Mutating a nanobody against uridine kinase

The target was uridine kinase from Actinomycetes: MPTSTYDDLLARVRALVTDLARPPVVAIAGHGGAGKSTLALRLAADLGVTEDQVVGTDGLYARTDTERAAMWDLHDWPALVDLLTRVRAEPTPERLAYRYRWYDGSEGDVDEPMPPVVVVEGIRVVRPELMHLVDLAVWIDLDPVAAAVRAKARNLAQGDSEDELALWDTKWVPEGIEYQRLVRPEELADVVVRSEG

The starting binder was a nanobody, numbered sequentially along its chain: QVQLVETGGGLVQAGGSLRLSCVASGGIQRLSEMGWFRQAPGKERDFVAGIPILYGTRYYQDSVKGRFTISRDNAKNTVYLQMNSLKPEDTAVYYCKAVRSPPDYGVPLSEVWGRGTLVTVSS

Here is the predicted structure of the unmutated complex.
């Protein structure tokens, strides 16, 4: 499995910025605990994208009850499709604007200047339904069990309860395994990077 | 156990400004997001503004966009609400809310509210 360095990833994105008449769309996926937010923020900083301008699926929860939702329905994928369709429009919109929705139903407007690169990150943003809207798909290569060990170690140090930690083993790791089996995100991605922690 | 203490409320004339502060005792690094809500007399508690702790993404209720700014200082475990161009309709008790949720999965692990601070905007 070939992996790229961060510097190779950054060079790929910069080439897209040069080659496209619009902001490139870069999608970053990986299992929970793999370092998606860290990579997205690092890439954003090197590209002149503010943290306010990074799109995360943690701000795009579905409007329906997610308690028993399948791993595909937790996030509002139609809203993300709509957003990515709009940022790719001609002429390029001046504003990066979308409805932020927290899991408890709290929602409000994000309205930022259009960044030079649209970075979107989430556990399942590398998926067949989105690839026609993404100029560069990035997969962070850390298996769901290893990612969960890292996440649980951090969460235990932060005082998470036994019940909270159990969700990793009973729900989230199994969902991650199934996603990787069905989607093969490492094969859909244009770039695979190692998780650096 | 996280506790939230709001300060900065008061009486102000329309067109004026106030800055609210919310200090999260017990540490902000255990939190995923903080935000502000408000409750006017006889109304339900409404969302005002929110900010993730690890991201800078700011989001706002439409009626305050352009007038209010949420910000955070993680070193001080504090979230601020700068309220400019205040209107009588902004009169409410303002509550700070803090949430811990695992990234990516949207299941609240804990949720806490402050006791509120009164903002009165006179005409």
């Amino acid at each position: 499995m070939p992996t790229s360095t961060y510097d190779d990833l950054l060079a790929r994105v910069r080439a897209l910025v040069t080659d496209l008449a619009r902001p490139p769309v870069v999608a970053i996926a990986g299992h929970g605990g793999a370092g998606k937010s860290t990579l997205a923020l690092r890439l954003a900083a090197d590209l002149g994208v503010t943290e306010d301008q990074v799109v995360g699926t943690d701000g795009l929860y579905a409007r329906t009850d997610t308690e028993r939702a399948a791993m595909w329905d937790l996030h509002d994928w139609p809203a993300l499709v709509d957003l990515l369709t709009r940022v790719r429009a001609e002429p390029t919109p001046e504003r990066l604007a979308y409805r932020y929705r927290w899991y408890d139903g709290s929602e409000g407007d994000v309205d930022e200047p259009m960044p030079p690169v649209v970075v979107v990150e989430g556990i399942r943003v590398v998926r067949p339904e989105l690839m026609h809207l993404v100029d560069l798909a990035v997969w962070i290569d850390l298996d769901p069990v290893a990612a969960a060990v890292r996440a649980k170690a951090r969460n235990l140090a932060q005082g998470d309860s036994e019940d909270e930690l159990a969700l990793w083993d009973t729900k989230w790791v199994p969902e991650g395994i199934e996603y990787q089996r069905l989607v093969r995100p490492e094969e859909l991605a244009d770039v695979v990077v190692r998780s650096e922690g | 156990q996280v506790q939230l203490v709001e300060t900065g409320g008061g009486l102000v004339q329309a067109g004026g400004s106030l800055r609210l502060s919310c200090v999260a005792s017990g540490g902000i690094q255990r939190l995923s997001e903080m935000g502000w809500f408000r409750q006017a007399p006889g109304k339900e508690r409404d969302f005002v503004a929110g900010i993730p702790i690890l991201y800078g993404t700011r989001y706002y209720q439409d009626s305050v966009k352009g007038r209010f700014t949420i910000s955070r200082d993680n070193a001080k475990n504090t979230v601020y609400l700068q309220m400019n161009s205040l209107k009588p309709e902004d009169t409410a008790v303002y509550y700070c809310k803090a949430v811990r949720s695992p990234p990516d999965y949207g299941v609240p692990l804990s949720e806490v509210w402050g006791r509120g601070t009164l903002v009165t905007v006179s005409s």

The site spanned target helices, strands and loops, mixing acidic residues (Glu51, Asp52, Asp58, Asp160) with aromatic ones (Tyr100, Trp102, Tyr103, Trp168, Trp172). All structures and binding effects here were computed, not measured. A script chose mutations to the best design so far, called the reference, which changed only when bettered.

1. The K97R, S101V, V107I variant was predicted to bind far less avidly than the reference. These CDR3 positions kept their target partners: a salt bridge to Asp104 and packing against Tyr103 and Trp172, respectively. Ile107 also reached the target's Arg68, so the contacts left the loss unexplained.

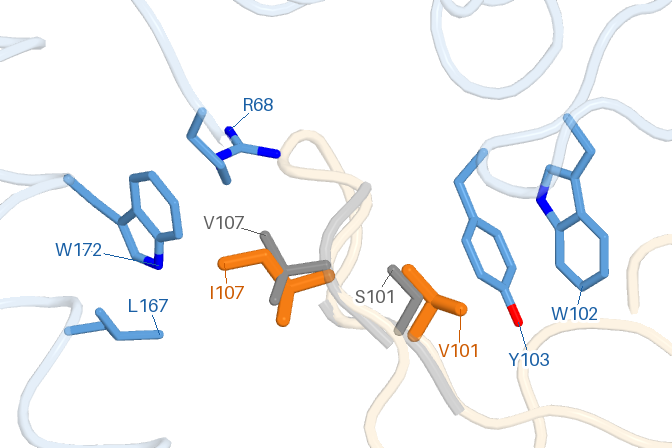
V107I and S101V near target Tyr103 and Trp172, with old side chains gray, new ones orange and target residues blue. Throughout, dashed lines are the polar contacts of just the one model drawn; a bond that most other predictions lack is treated as absent in the text.

2. Y55F, P103R and Y105F made for a much poorer predicted binder, with no reliable pose. In CDR2, Tyr55 had hydrogen-bonded to target Ser37 and Glu121, which phenylalanine's side chain cannot do. In CDR3, Pro103 had grazed target Asp58, and Tyr105 had nestled against Trp168 and Trp172. No single mutation could be blamed.

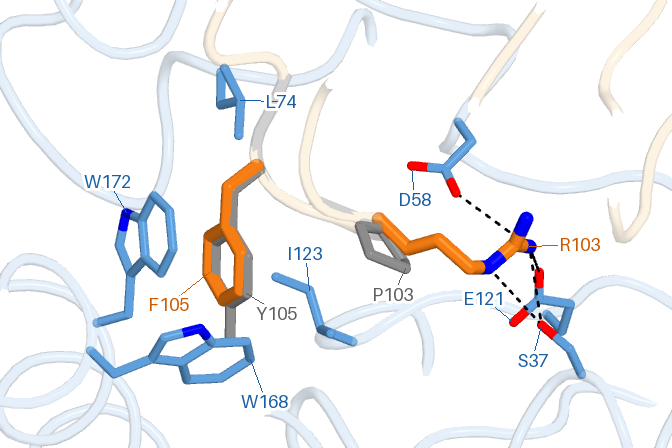
Y105F and P103R with target Asp58, Ile123, Trp168 and Trp172.

3. Relative to the reference, E33W, R100H and G106K sharply lowered predicted affinity, leaving the pose uncertain. Binder Glu33 (CDR1) had touched target Trp102, Arg100 had paired with Asp160, and Gly106's backbone had bonded to Tyr61. Mostly neutral histidine would replace that salt bridge poorly, though added bulk elsewhere may also have hurt.

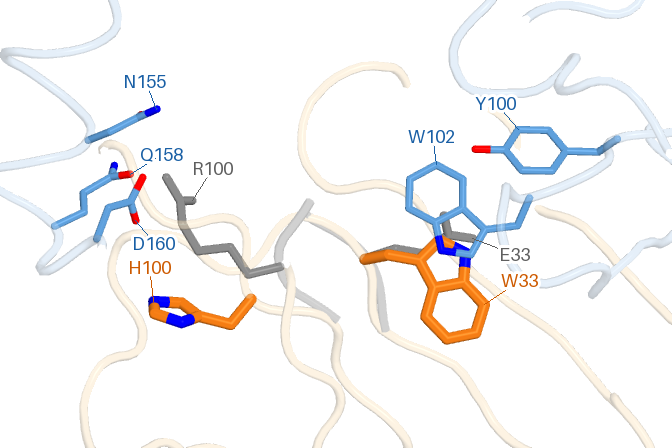
E33W and R100H laid onto the earlier pose, near target Trp102 and Asp160.

4. The outcome of Y105L was a large loss of predicted binding. Leucine kept tyrosine's target neighbours, Gly32, Ile123, Trp168 and Trp172, while contacts elsewhere shifted, including lost packing on Tyr100 and Tyr103. A smaller aliphatic group probably filled this tryptophan-lined spot less well than tyrosine.

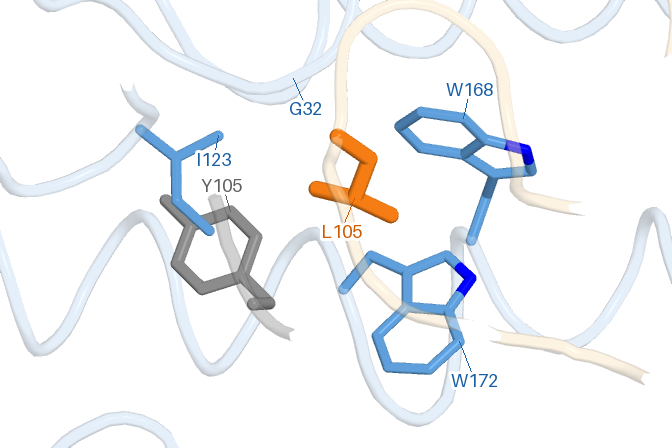
Y105L with target Gly32, Ile123, Trp168 and Trp172, the old binder laid onto the new pose.

5. With E33Q, Y55D and S101Q, the modelled hold became much looser, and no dependable pose emerged. Binder positions 33 and 101 had rested on target Trp102 and Tyr103. Aspartate at 55 plausibly sacrificed ring packing on target Leu41 and Val54 while bringing negative charge near Glu121, but it was not tested alone.

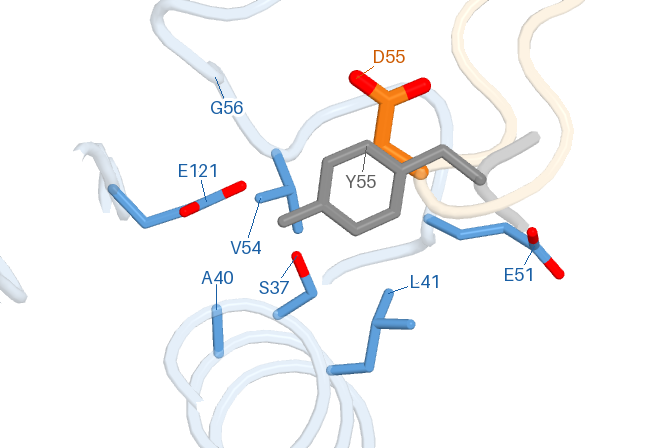
Y55D laid onto the earlier pose, among target Ser37, Leu41, Val54 and Glu121.

6. The R58S, V107A, L109F variant was expected to bind far less avidly than the reference and could not be placed reliably. Serine could not preserve the salt bridge from CDR2's Arg58 to target Asp52. Binder Val107 and Leu109 had leaned on target Trp172 and Glu164, so altered packing may have contributed.

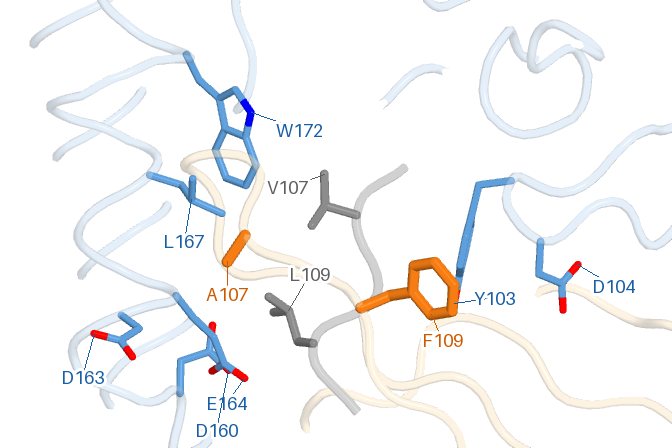
L109F and V107A laid onto the earlier pose, near target Glu164 and Trp172.

7. S101G, Y105M and P108W gave a much poorer predicted binder whose position was unresolved. Binder Ser101 and Pro108 had both contacted target Tyr103. Methionine, like leucine, removed the ring facing the target's tryptophans, a plausible but unisolated cause.

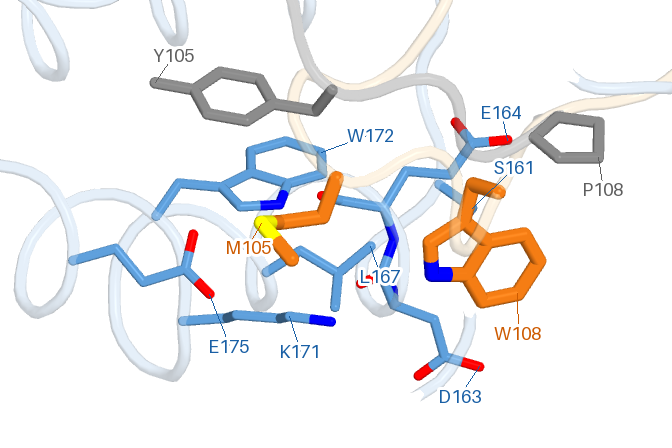
Y105M and P108W laid onto the earlier pose, near target Glu164, Leu167 and Trp172.

8. Against the reference, Y55I, G106Y and P108L greatly lowered computed affinity, with no trustworthy pose. Isoleucine lacked the hydroxyl that binder Tyr55 offered target Ser37 and Glu121. Replacing glycine and proline may also have reshaped CDR3 where it had met target Tyr61 and Tyr103.

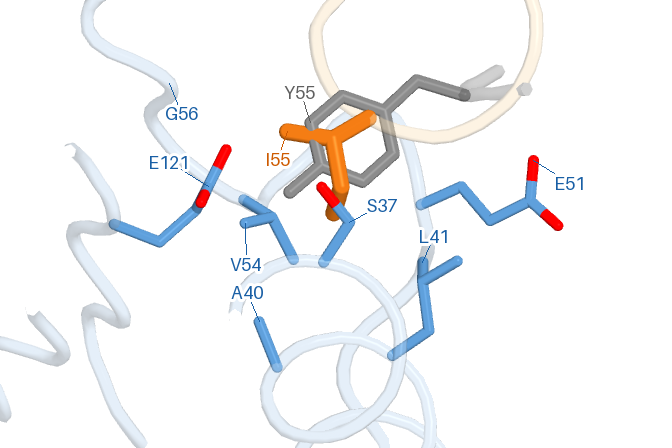
Y55I with target Ser37, Leu41, Val54 and Glu121.

9. The outcome of V107I, P108W and L109I was a loss of predicted binding. These residues still lay against target Trp172, Tyr103 and Glu164, respectively, and binder Val99 gained contact with Trp102. The contacts did not account for the decline.

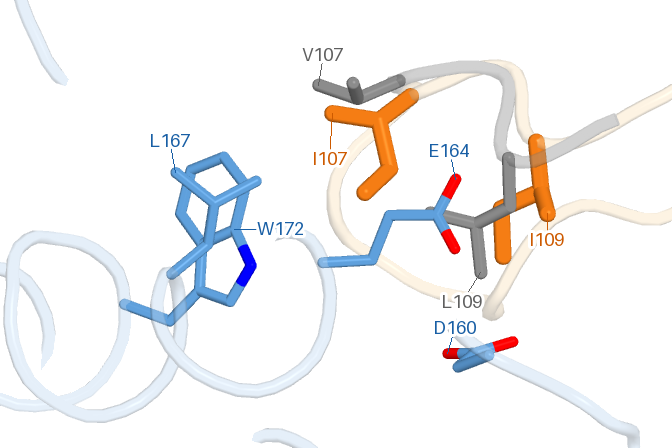
V107I and L109I near target Glu164, Leu167 and Trp172.

10. With P52K, S101Y and P102S, the predicted hold became tighter, and this design became the reference. In CDR2, Pro52 had only brushed target Tyr100, whereas Lys52 hydrogen-bonded to the backbone of target Asp58. Binder Tyr101 bonded to that backbone too, giving up serine's packing on Tyr103, while Ser102 retained little of proline's contact with Trp172. Longer side chains reaching Asp58 may have outweighed the lost packing, although credit belonged to the set.

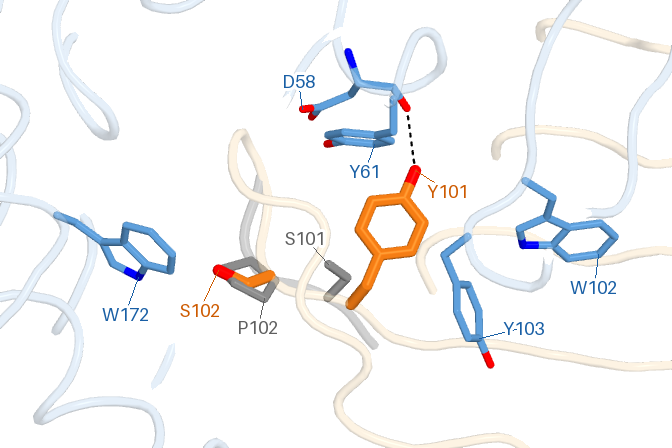
S101Y and P102S with target Asp58, Tyr103 and Trp172.

11. The V99F, V107I, L109Y variant was predicted to bind about as well as the reference and was not kept. Binder Tyr109 added a hydrogen bond to target Asp160, and Ile107 added contact with Asp65. Phe99 kept target Trp102 but lost Tyr103, so gains and losses perhaps cancelled.

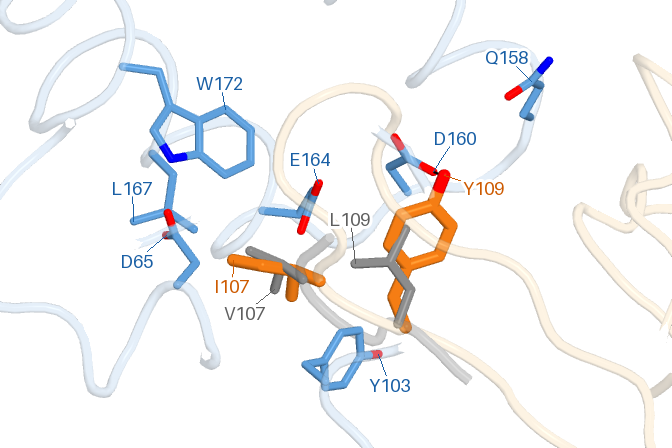
L109Y and V107I near target Asp65, Asp160, Glu164 and Trp172.

12. Y59H, in CDR2, made for a poorer predicted binder. Tyrosine had packed against target Tyr100, Trp102 and Gly108, whereas histidine only hydrogen-bonded to Tyr100. Framework Phe47 also lost target Ser106 and Glu107. This surface seemed to reward broad ring packing over the new polar contact.

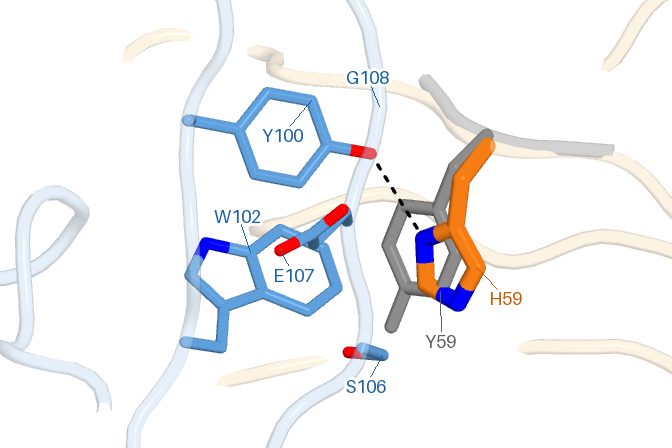
Y59H with target Tyr100, Trp102 and Gly108, the old binder laid onto the new pose.

13. Relative to the reference, R58K raised predicted affinity and was carried forward. Lysine kept the salt bridges that arginine by then made with target Asp52 and Glu112. Elsewhere, binder Ser102 gained packing on target Trp172 and Val107 on Asp65, while Lys52 lost packing on Asp58. Lysine may have allowed better seating, but its own contacts did not explain the gain.

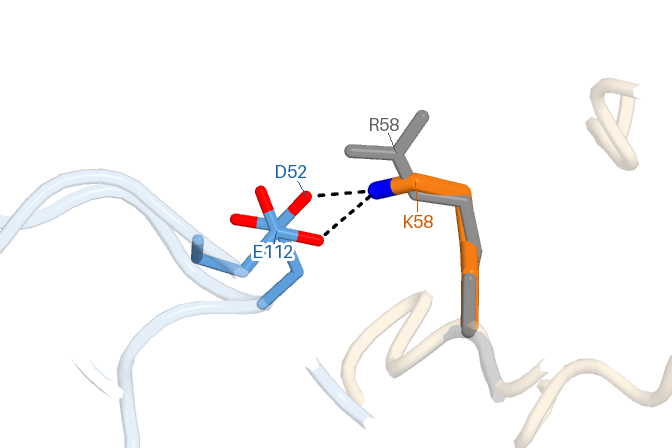
R58K with target Asp52 and Glu112.

14. The outcome of E33G, G56S and V107G was a gain in predicted binding, making this the new reference. Binder Ser56 hydrogen-bonded to target Glu51, and Gly107 traded packing on Asp65 and Trp172 for a backbone hydrogen bond to Tyr103. Glu33's hydrogen bond to target Tyr100 and packing on Tyr100 and Trp102 passed to binder Lys52. Glycine at 33 may have made room for that lysine, though the mutations were only tested together.

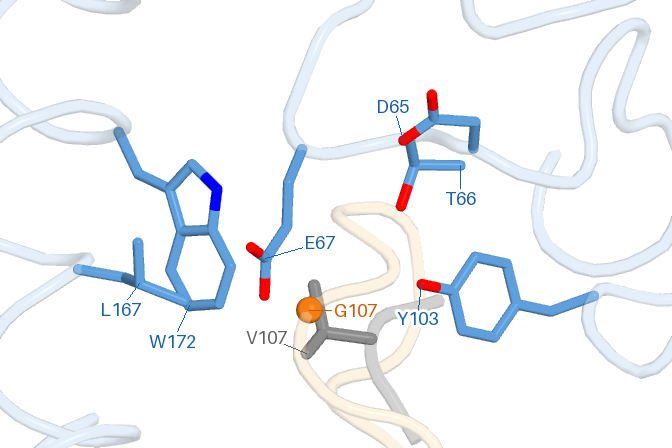
V107G with target Asp65, Tyr103 and Trp172.

15. With K58S, the modelled hold became far looser, and no credible pose remained. Short, neutral serine could not replace lysine's salt bridges to target Asp52 and Glu112. Since arginine had also served here, this single mutation suggested a need for a long, positive side chain.

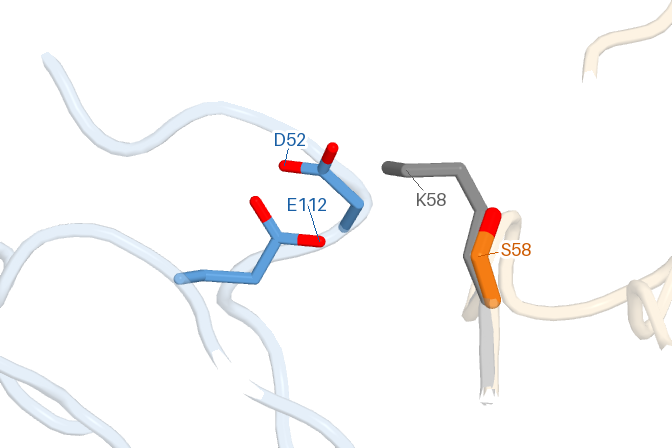
K58S laid onto the earlier pose, beside target Asp52 and Glu112.

16. The K52P, Y101S, G107V variant was predicted to bind far less avidly than the reference, with no settled pose. The reversions removed binder Lys52, by then salt-bridged to target Asp58, and Tyr101, which hydrogen-bonded to Asp58 and Trp102. Valine may also have disturbed the backbone bond to target Tyr103. The starting residues apparently no longer suited the remodelled interface.

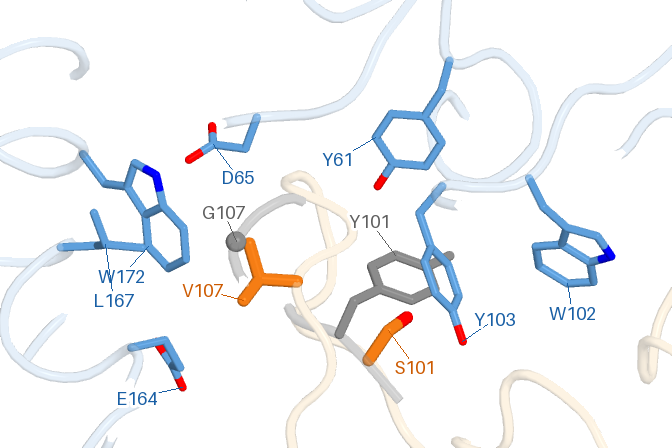
Y101S and G107V near target Tyr61, Trp102, Tyr103 and Trp172.

Design 14 was the best overall, carrying E33G, P52K, G56S, R58K, S101Y, P102S and V107G. It had a confidently modelled interface and was predicted to bind far better than the start.

Its sequence was: QVQLVETGGGLVQAGGSLRLSCVASGGIQRLSGMGWFRQAPGKERDFVAGIKILYSTKYYQDSVKGRFTISRDNAKNTVYLQMNSLKPEDTAVYYCKAVRYSPDYGGPLSEVWGRGTLVTVSS

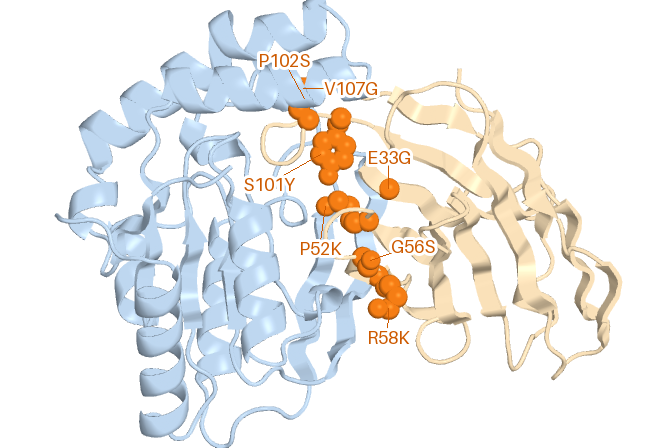
The final complex, with the target pale blue, the binder pale orange and side chains differing from the start as orange spheres.

The predictions favored positive charge facing the target's acids and tyrosines against its aromatic surfaces. Single mutations gave the firmest evidence: lysine at binder position 58 for target Asp52 and Glu112, tyrosine at 59 for Tyr100 and Trp102, and tyrosine at 105 for Trp168 and Trp172. Grouped mutations supported binder Lys52 and Tyr101 around target Asp58, Ser56 beside Glu51, and glycines at 33 and 107. Binder Tyr55 and Arg100 appeared worth keeping, though neither was changed alone, and framework Tyr60 and Lys65 held target Asp109 in both the starting and final models. The predictions disfavored removing the charge at 58 or shrinking the interface tyrosines, and showed no benefit from the bulkier hydrophobic combinations tried at 107 to 109.